# Designing a minibinder against ATG12

The target was the ubiquitin-like protein ATG12 from *Candida tenuis*.

Target sequence: MFLDSLVHDEKITIRFKAVGSTPSVNPKIFKISSSSSVSVLIKFLCNRLKSKTIYVYISNSFQPNPDENLGQLYQMFGVNNELIINYCNSIAFG

Starting minibinder: GPSYSIDVAKYLNKPKVKKRLSKEEAKIVTRIVKEVVEKAAYDIESYVVRQIKEEGNLSDDRKVFLVKLLLAILFGGDVDEVADN

Predicted complex (target, then binder):
Amino acid sequence: MFLDSLVHDEKITIRFKAVGSTPSVNPKIFKISSSSSVSVLIKFLCNRLKSKTIYVYISNSFQPNPDENLGQLYQMFGVNNELIINYCNSIAFG
Amino acid sequence: GPSYSIDVAKYLNKPKVKKRLSKEEAKIVTRIVKEVVEKAAYDIESYVVRQIKEEGNLSDDRKVFLVKLLLAILFGGDVDEVADN
Repeated sequence: MFLDSLVHDEKITIRFKAVGSTPSVNPKIFKISSSSSVSVLIKFLCNRLKSKTIYVYISNSFQPNPDENLGQLYQMFGVNNELIINYCNSIAFG
Repeated sequence: GPSYSIDVAKYLNKPKVKKRLSKEEAKIVTRIVKEVVEKAAYDIESYVVRQIKEEGNLSDDRKVFLVKLLLAILFGGDVDEVADN
């Protein structure tokens, strides 16, 4: 029970899609707390891809601010019970 | 193409982290990180907690520390901050 308090119960599903020649990440699909911000996704991608800079987008165009709440983005842009996050090493859609 | 993996030794050899880990605890952390990466774990938090709960020779305080350390390593967080607390 006590260790279970370290696990968030309100989670959303993230699906990562690499843009262009950007390397694939594993896992491509995973759960994350709905209370988390976009910055957590950026840190996760940077860590896994061993990159200092990763840009994330929704719908191959909208670049969310790092402080934006993932639960709110999921409500606005979620499809098929997933929030699709496009990512790349360079500014692609701006 | 190449497999992307986490260099666990990089994190565990940081002085602040190394001071707070036994050799047995470091083996546990290394094993769980490898499992999460190799299995492409869908629910990282739940997997980590489940694995640590099964470690019968750890006190509750050590279990909490190891979970926080593992989550920092796996999500790209600050392991030095975990070791300071």

None of these binders was made or tested, so all structures and binding effects are predictions.

## Helix 4 and the loop before it

Trial 1 combined E45→A and I73→V in the binder. E45 had packed against target V7, hydrogen-bonded to H8 and formed a salt bridge with K11, while the backbone of I73 hydrogen-bonded to target N47. The pair was predicted to impair binding severely, and the starting design remained the parent sequence. No reliable bound structure emerged. Losing the carboxylate was the likelier cause, since valine can still make a backbone bond.

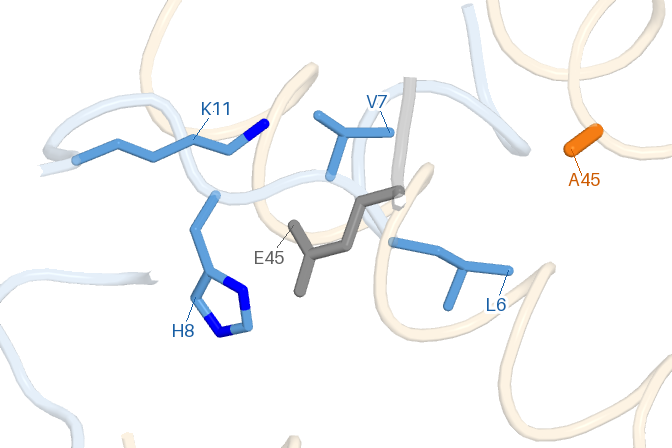
E45→A, laid onto the parent's pose near target L6, V7, H8 and K11, with the old side chain gray, the new one orange and target residues blue. Throughout, dashed lines are the polar contacts of just the one model drawn; the text follows the consensus of the predictions, so the two can differ.

Trial 2 made Y11→F, Y42→F, V49→I and L71→I. Y11 had hydrogen-bonded to target N47. Y42 lay against target T13, I29, F30 and K31, with a hydrogen bond to T13 and backbone pairing with K31. V49 rested on target L3 and V7, and L71 grazed L6. Together they were predicted to impair binding and were dropped. Packing at 42 and 49 survived, but both tyrosine hydrogen bonds disappeared, as did those from E45 to target H8. These polar losses may explain the result.

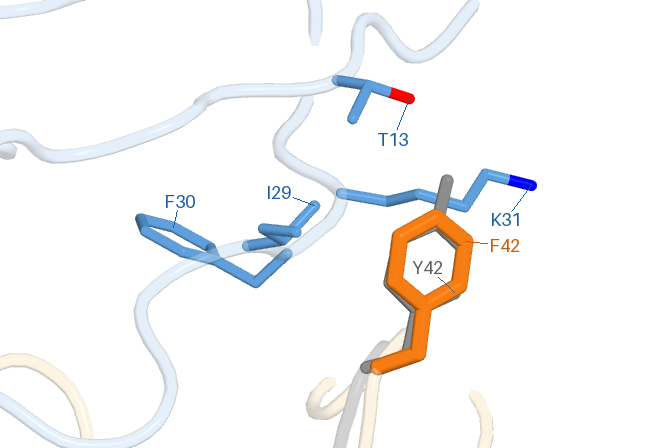
Y42→F beside target T13, I29, F30 and K31.

Trial 3 tested A40→Y, replacing an alanine that sat against target P27. Predicted binding was essentially unchanged, and alanine stayed. The tyrosine leaned on target N26 instead, apparently trading one contact for another.

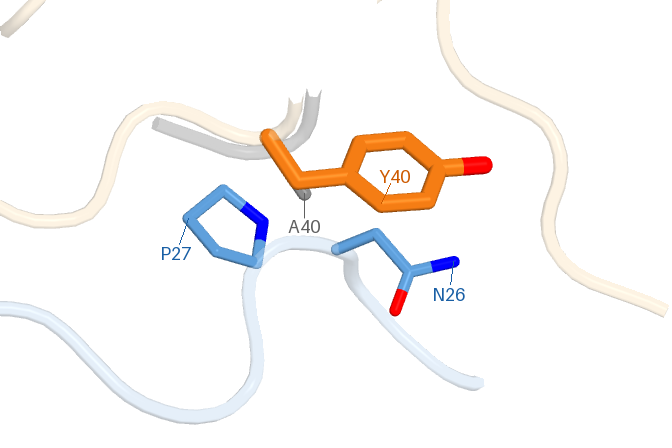
A40→Y beside target N26 and P27.

Trial 4 made E45→R alone, at the glutamate that engaged target V7, H8 and K11. This was predicted to impair binding greatly and was rejected. The binder had no dependable placement, probably because a positive charge cannot replace an acid facing a lysine. Like alanine, arginine removed the carboxylate.

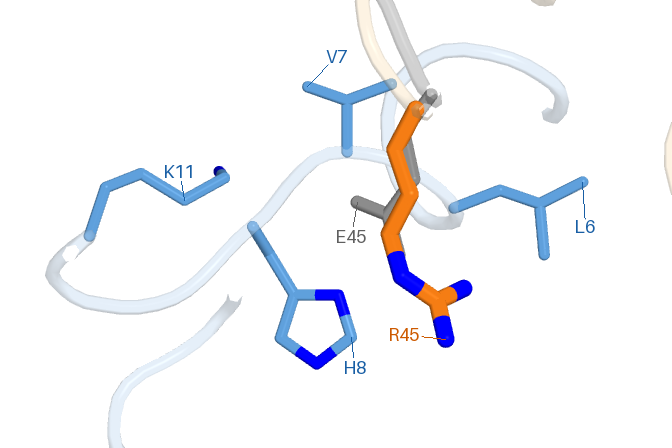
E45→R near target L6, V7, H8 and K11.

Trial 5 paired D43→S with K68→Y. D43 had lain against target K11 and K31, forming a salt bridge with K11, whereas K68 only brushed target L6. A large impairment of binding was predicted, so neither was kept. The complex could not be modelled with confidence. Serine lacks the charge that suits two nearby lysines, though the bulky tyrosine may also have contributed.

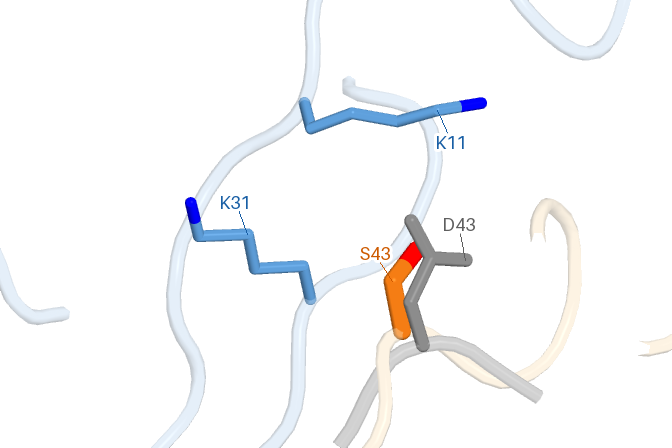
D43→S near target K11 and K31.

## Helix 5 and the flanks of helix 3

Trial 6 introduced D43→E, K68→A, L74→Y and F75→L. D43 had paired with target K11, K68 skimmed L6, the L74 backbone hydrogen-bonded to R48, and F75 rested on F44. The set was predicted to impair binding sharply and was discarded. The binder docked differently: E43 and Y74 made no lasting contact, A68 met target N26, and L75 packed against F30 and F44 while pairing its backbone with K31. Keeping the charge at 43 was evidently insufficient in this combination.

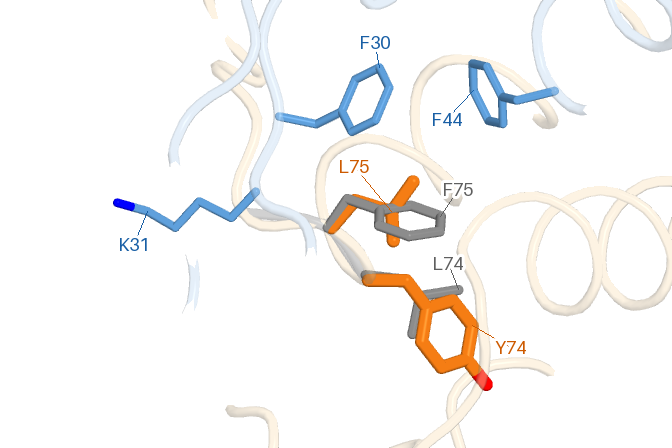
F75→L and L74→Y, with the designs superposed, near target F30, K31 and F44.

Trial 7 made E25→Q in helix 3, at a position with no persistent target contact. It was predicted to improve binding and entered the parent sequence. Q25 also stayed clear of the target, but binder I44 now packed against target P27 and F30, and binder F75 reached F30. The effect was presumably indirect, and the contacts do not reveal how it arose.

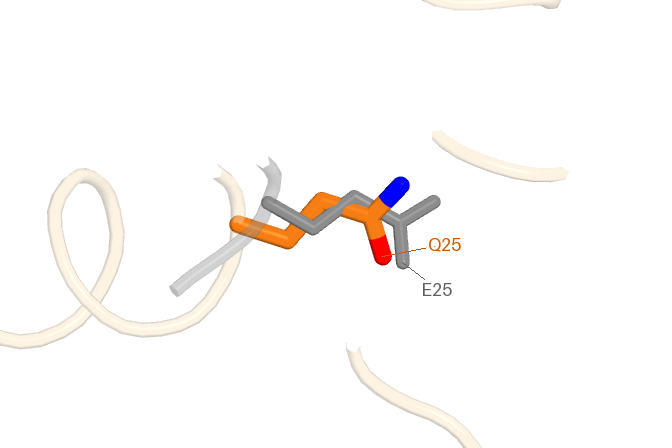
E25→Q, with no target residue close enough to draw.

Trial 8 combined D43→S, E45→D, V67→I and F75→W. In this parent, D43 formed salt bridges with target K11 and K31, and E45 engaged V7, H8 and K11. V67 lay on target L6, and F75 against F30, I32 and F44. Binding was predicted to be heavily impaired, and the parent stood. No credible pose was found. Removing one acid, shortening the other and enlarging two packed side chains could each have done harm.

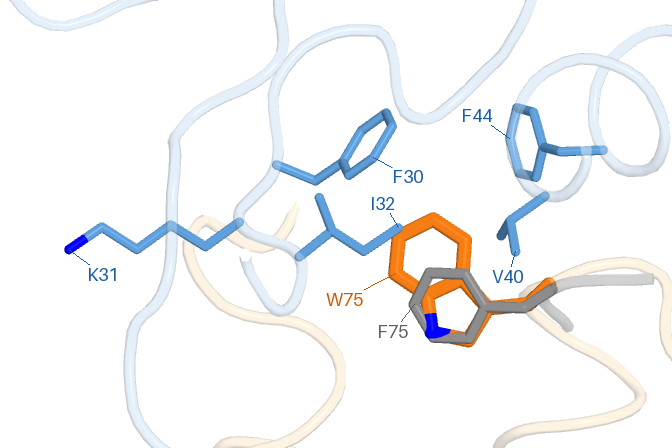
F75→W near target F30, K31, I32, V40 and F44.

Trial 9 made S3→P, V37→D, F75→Y and E81→D. S3 and E81 had no regular target partners, V37 grazed target N26 and R48, and F75 packed against F30, I32 and F44. This combination was predicted to improve binding, and all four were carried forward. D37 formed a salt bridge with target R48, P3 settled on S24, V25 and N26, and binder Y4 paired its backbone with S24. Y75 kept I32 and F44, while D81 remained uninvolved. Placing an acid beside an arginine was a plausible source of the gain, but it was not tested alone.

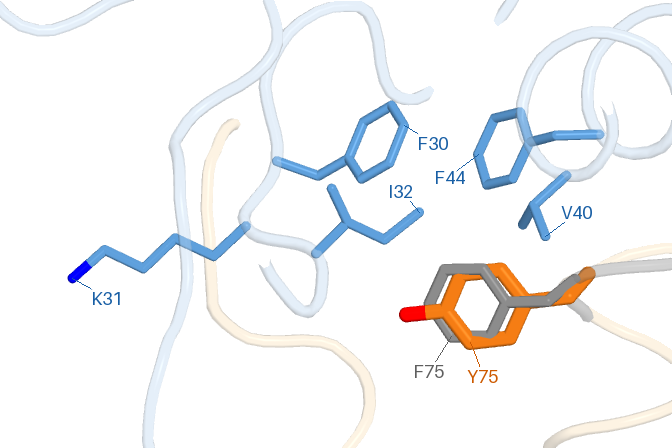
F75→Y near target F30, K31, I32, V40 and F44.

## Around the central loop

Trial 10 tested S46→D, where serine lightly touched target V7 and K11. Predicted binding hardly moved, and serine was retained. The aspartate only brushed target K11, perhaps adding little because D43 and E45 already served that lysine.

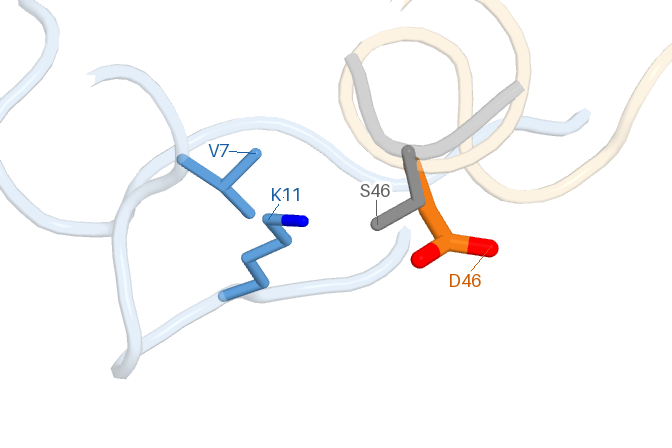
S46→D near target V7 and K11.

Trial 11 paired A26→S with A41→V. A26 had no stable target contact, while A41 packed against target I29 and shared a backbone hydrogen bond with it. The prediction was improved binding, so both joined the parent sequence. S26 stayed off the target, and V41 merely grazed target P27, I29 and F30. Binder I6, V36 and D37 gained packing on target N47, P27 and N26, respectively, although Y4 lost its bond to S24. A small reseating of the binder may have mattered more than either new side chain.

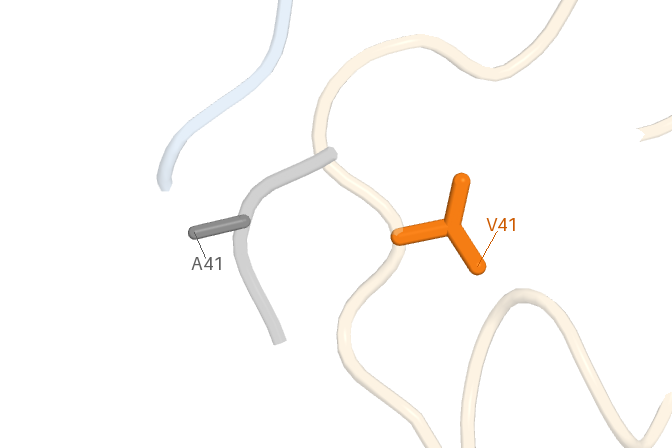
A41→V, with the designs superposed and no target residue close enough to draw.

Trial 12 made A40→N and I52→H. A40 had skimmed target N26 and P27, and I52 skimmed L3. These were predicted to impair binding markedly and were not kept. N40 packed against target N26 and P27, but binder V36 lost P27 and D37 lost N26. Asparagine may have displaced its neighbors. Since tyrosine had been tolerated at 40 in an earlier parent, size alone was a poor explanation, and H52 may have been responsible.

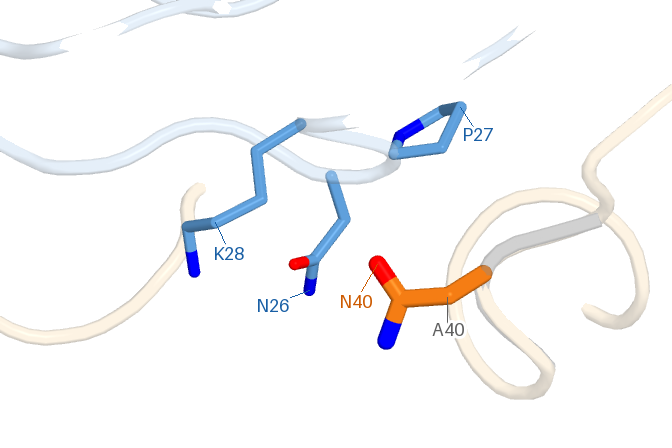
A40→N near target N26, P27 and K28.

## Facing target N47 and R48

Trial 13 introduced Y11→W, K68→E, L71→V and L74→M. Y11 had packed against and hydrogen-bonded to target N47, K68 and L71 grazed L6, and the L74 backbone bonded to R48. The substitutions were predicted to impair binding and were set aside. W11 kept the packing without the hydrogen bond, V71 lost contact, and E68 and M74 behaved like their predecessors. Binder Y4 gained backbone bonds to target S24 and N26, but S5 lost its bond to K50. As in trial 2, the missing Y11 hydroxyl was one possible cause.

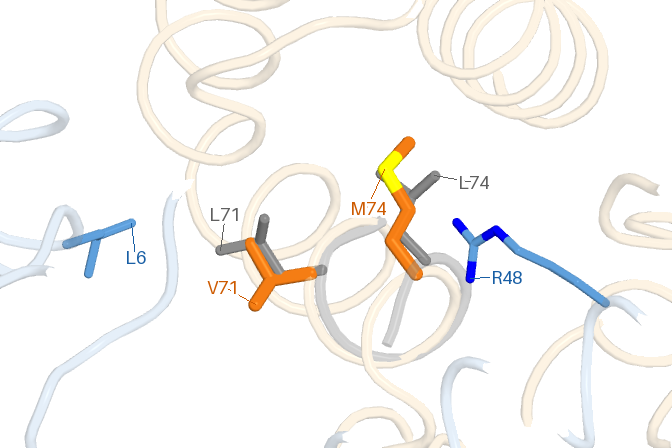
L74→M and L71→V near target L6 and R48.

Trial 14 combined D37→K and L74→T. D37 had formed a salt bridge with target R48 and made packing and a backbone hydrogen bond with N26, while the L74 backbone also held R48. Predicted binding was greatly impaired, leaving the parent unchanged. T74 preserved its backbone bond, but K37 lost the salt bridge and barely reached target N26. Putting a positive charge near the arginine probably outweighed new contacts from binder Y75 to target K31 and V40.

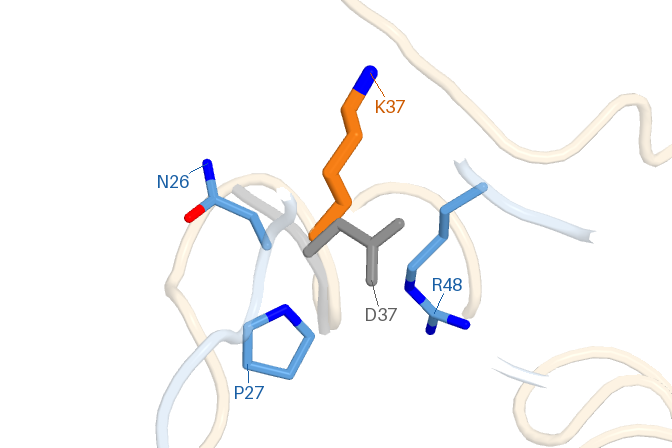
D37→K near target N26, P27 and R48.

Trial 15 made Y11→S, S46→M, D60→R and G76→Y. Y11 had engaged target N47. The others made only glancing contacts: S46 with target V7 and K11, D60 with M1, and G76 with K43 and N47. The variant was predicted to impair binding severely and was abandoned. The binder took another pose, in which none of the new residues consistently touched the target. Lost support at N47 or added bulk at 76 could have unseated it.

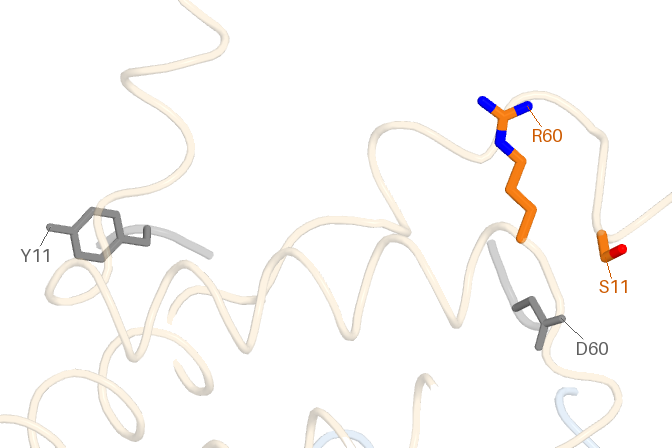
Y11→S and D60→R, with the designs superposed and no target residue close enough to draw.

## The edges of the contact surface

Trial 16 paired V41→K with V64→I. V41 had brushed target P27, I29 and F30, and V64 packed against L3. The pair was predicted to impair binding strongly, and both valines stayed. I64 still met target L3, but K41 made no sustained contact. Binder I6 lost its packing on target N47, V36 lost P27, and D37 lost its backbone bond to N26. This largely undid the gains of trial 11, suggesting that position 41 influenced how the binder sat.

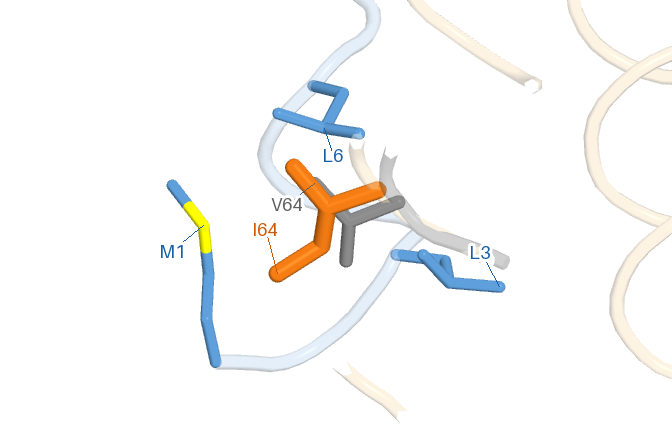
V64→I near target M1, L3 and L6.

Trial 17 made Y4→W, A40→L, V41→W and V49→Y. Y4 had rested on target P23 and L49, and V49 on L3 and V7, while A40 and V41 lightly touched the region around target P27. A steep impairment of binding was predicted, and none was adopted. The modelling gave no trustworthy complex. Every substitution added bulk, so crowding was plausible, though its site could not be identified.

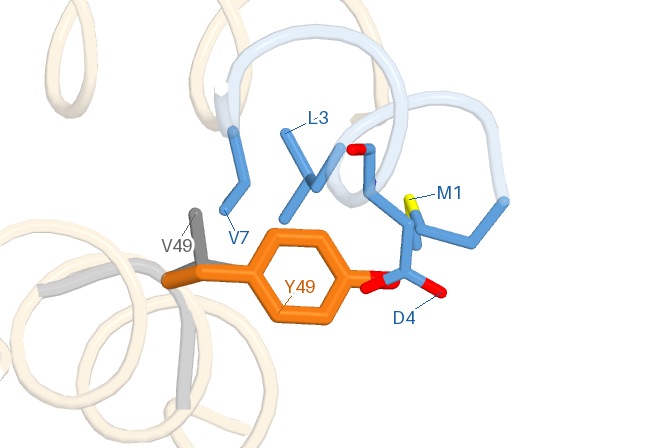
V49→Y, laid onto the parent's pose near target M1, L3, D4 and V7.

Trial 18 tested G76→Q, just after helix 5, where glycine grazed target K43 and N47. On its own it was predicted to impair binding greatly, so glycine remained. Q76 only brushed target K43, while binder I6 and Y11 lost their packing on N47 and V36 lost P27. The position may need glycine's small size or backbone freedom, which would also fit the tyrosine in trial 15.

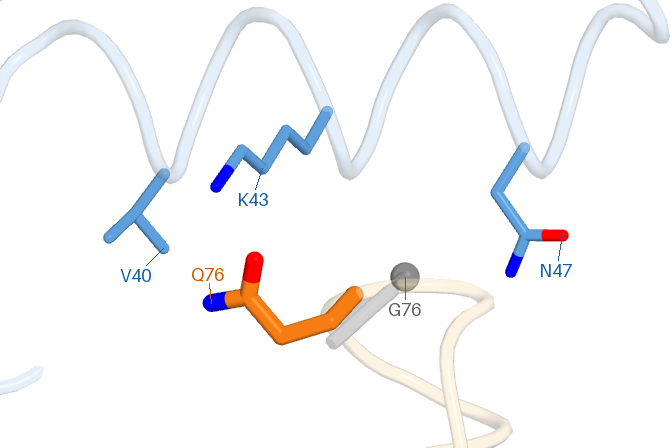
G76→Q near target V40, K43 and N47.

## The interface as a whole

The best design came from trial 11 and carried S3→P, E25→Q, A26→S, V37→D, A41→V, F75→Y and E81→D. It was predicted to bind far better than the starting design, with a confidently modelled interface.

Final sequence: GPPYSIDVAKYLNKPKVKKRLSKEQSKIVTRIVKEVDEKAVYDIESYVVRQIKEEGNLSDDRKVFLVKLLLAILYGGDVDDVADN

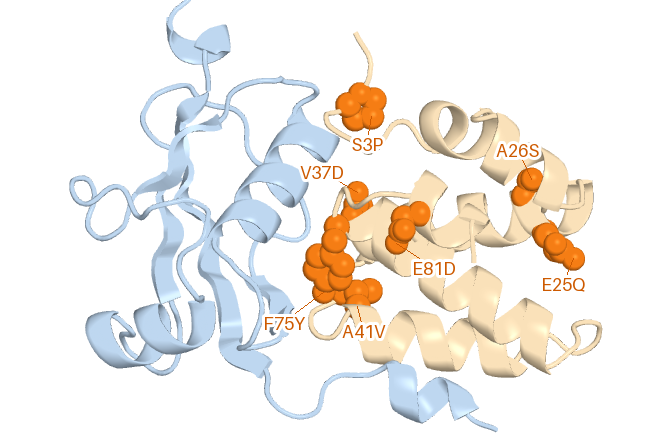
The final complex, with the target pale blue, the binder pale orange and the side chains that differ from the start as orange spheres.

The predictions favored acids facing the target's basic residues: binder E45 against H8 and K11, D43 against K11 and K31, and D37 against R48. Only position 45 was tested alone. They also favored tyrosines at 11 and 42, whose hydroxyls can bond to target N47 and T13, and an aromatic at 75 against target I32 and F44.

Modest aliphatic side chains completed the modelled interface, with binder I44 on target F30 and V49, V64 and V67 on the patch formed by L3, L6 and V7. Binder K53 paired with target D4, and the backbones of binder residues 5, 42, 73 and 74 supplied further hydrogen bonds.

The predictions argued against positive charge at binder positions 37, 41 and 45, against replacing G76, and against enlarging several interface residues at once. Light or absent contact did not make a position unimportant, as G76 and Q25 showed.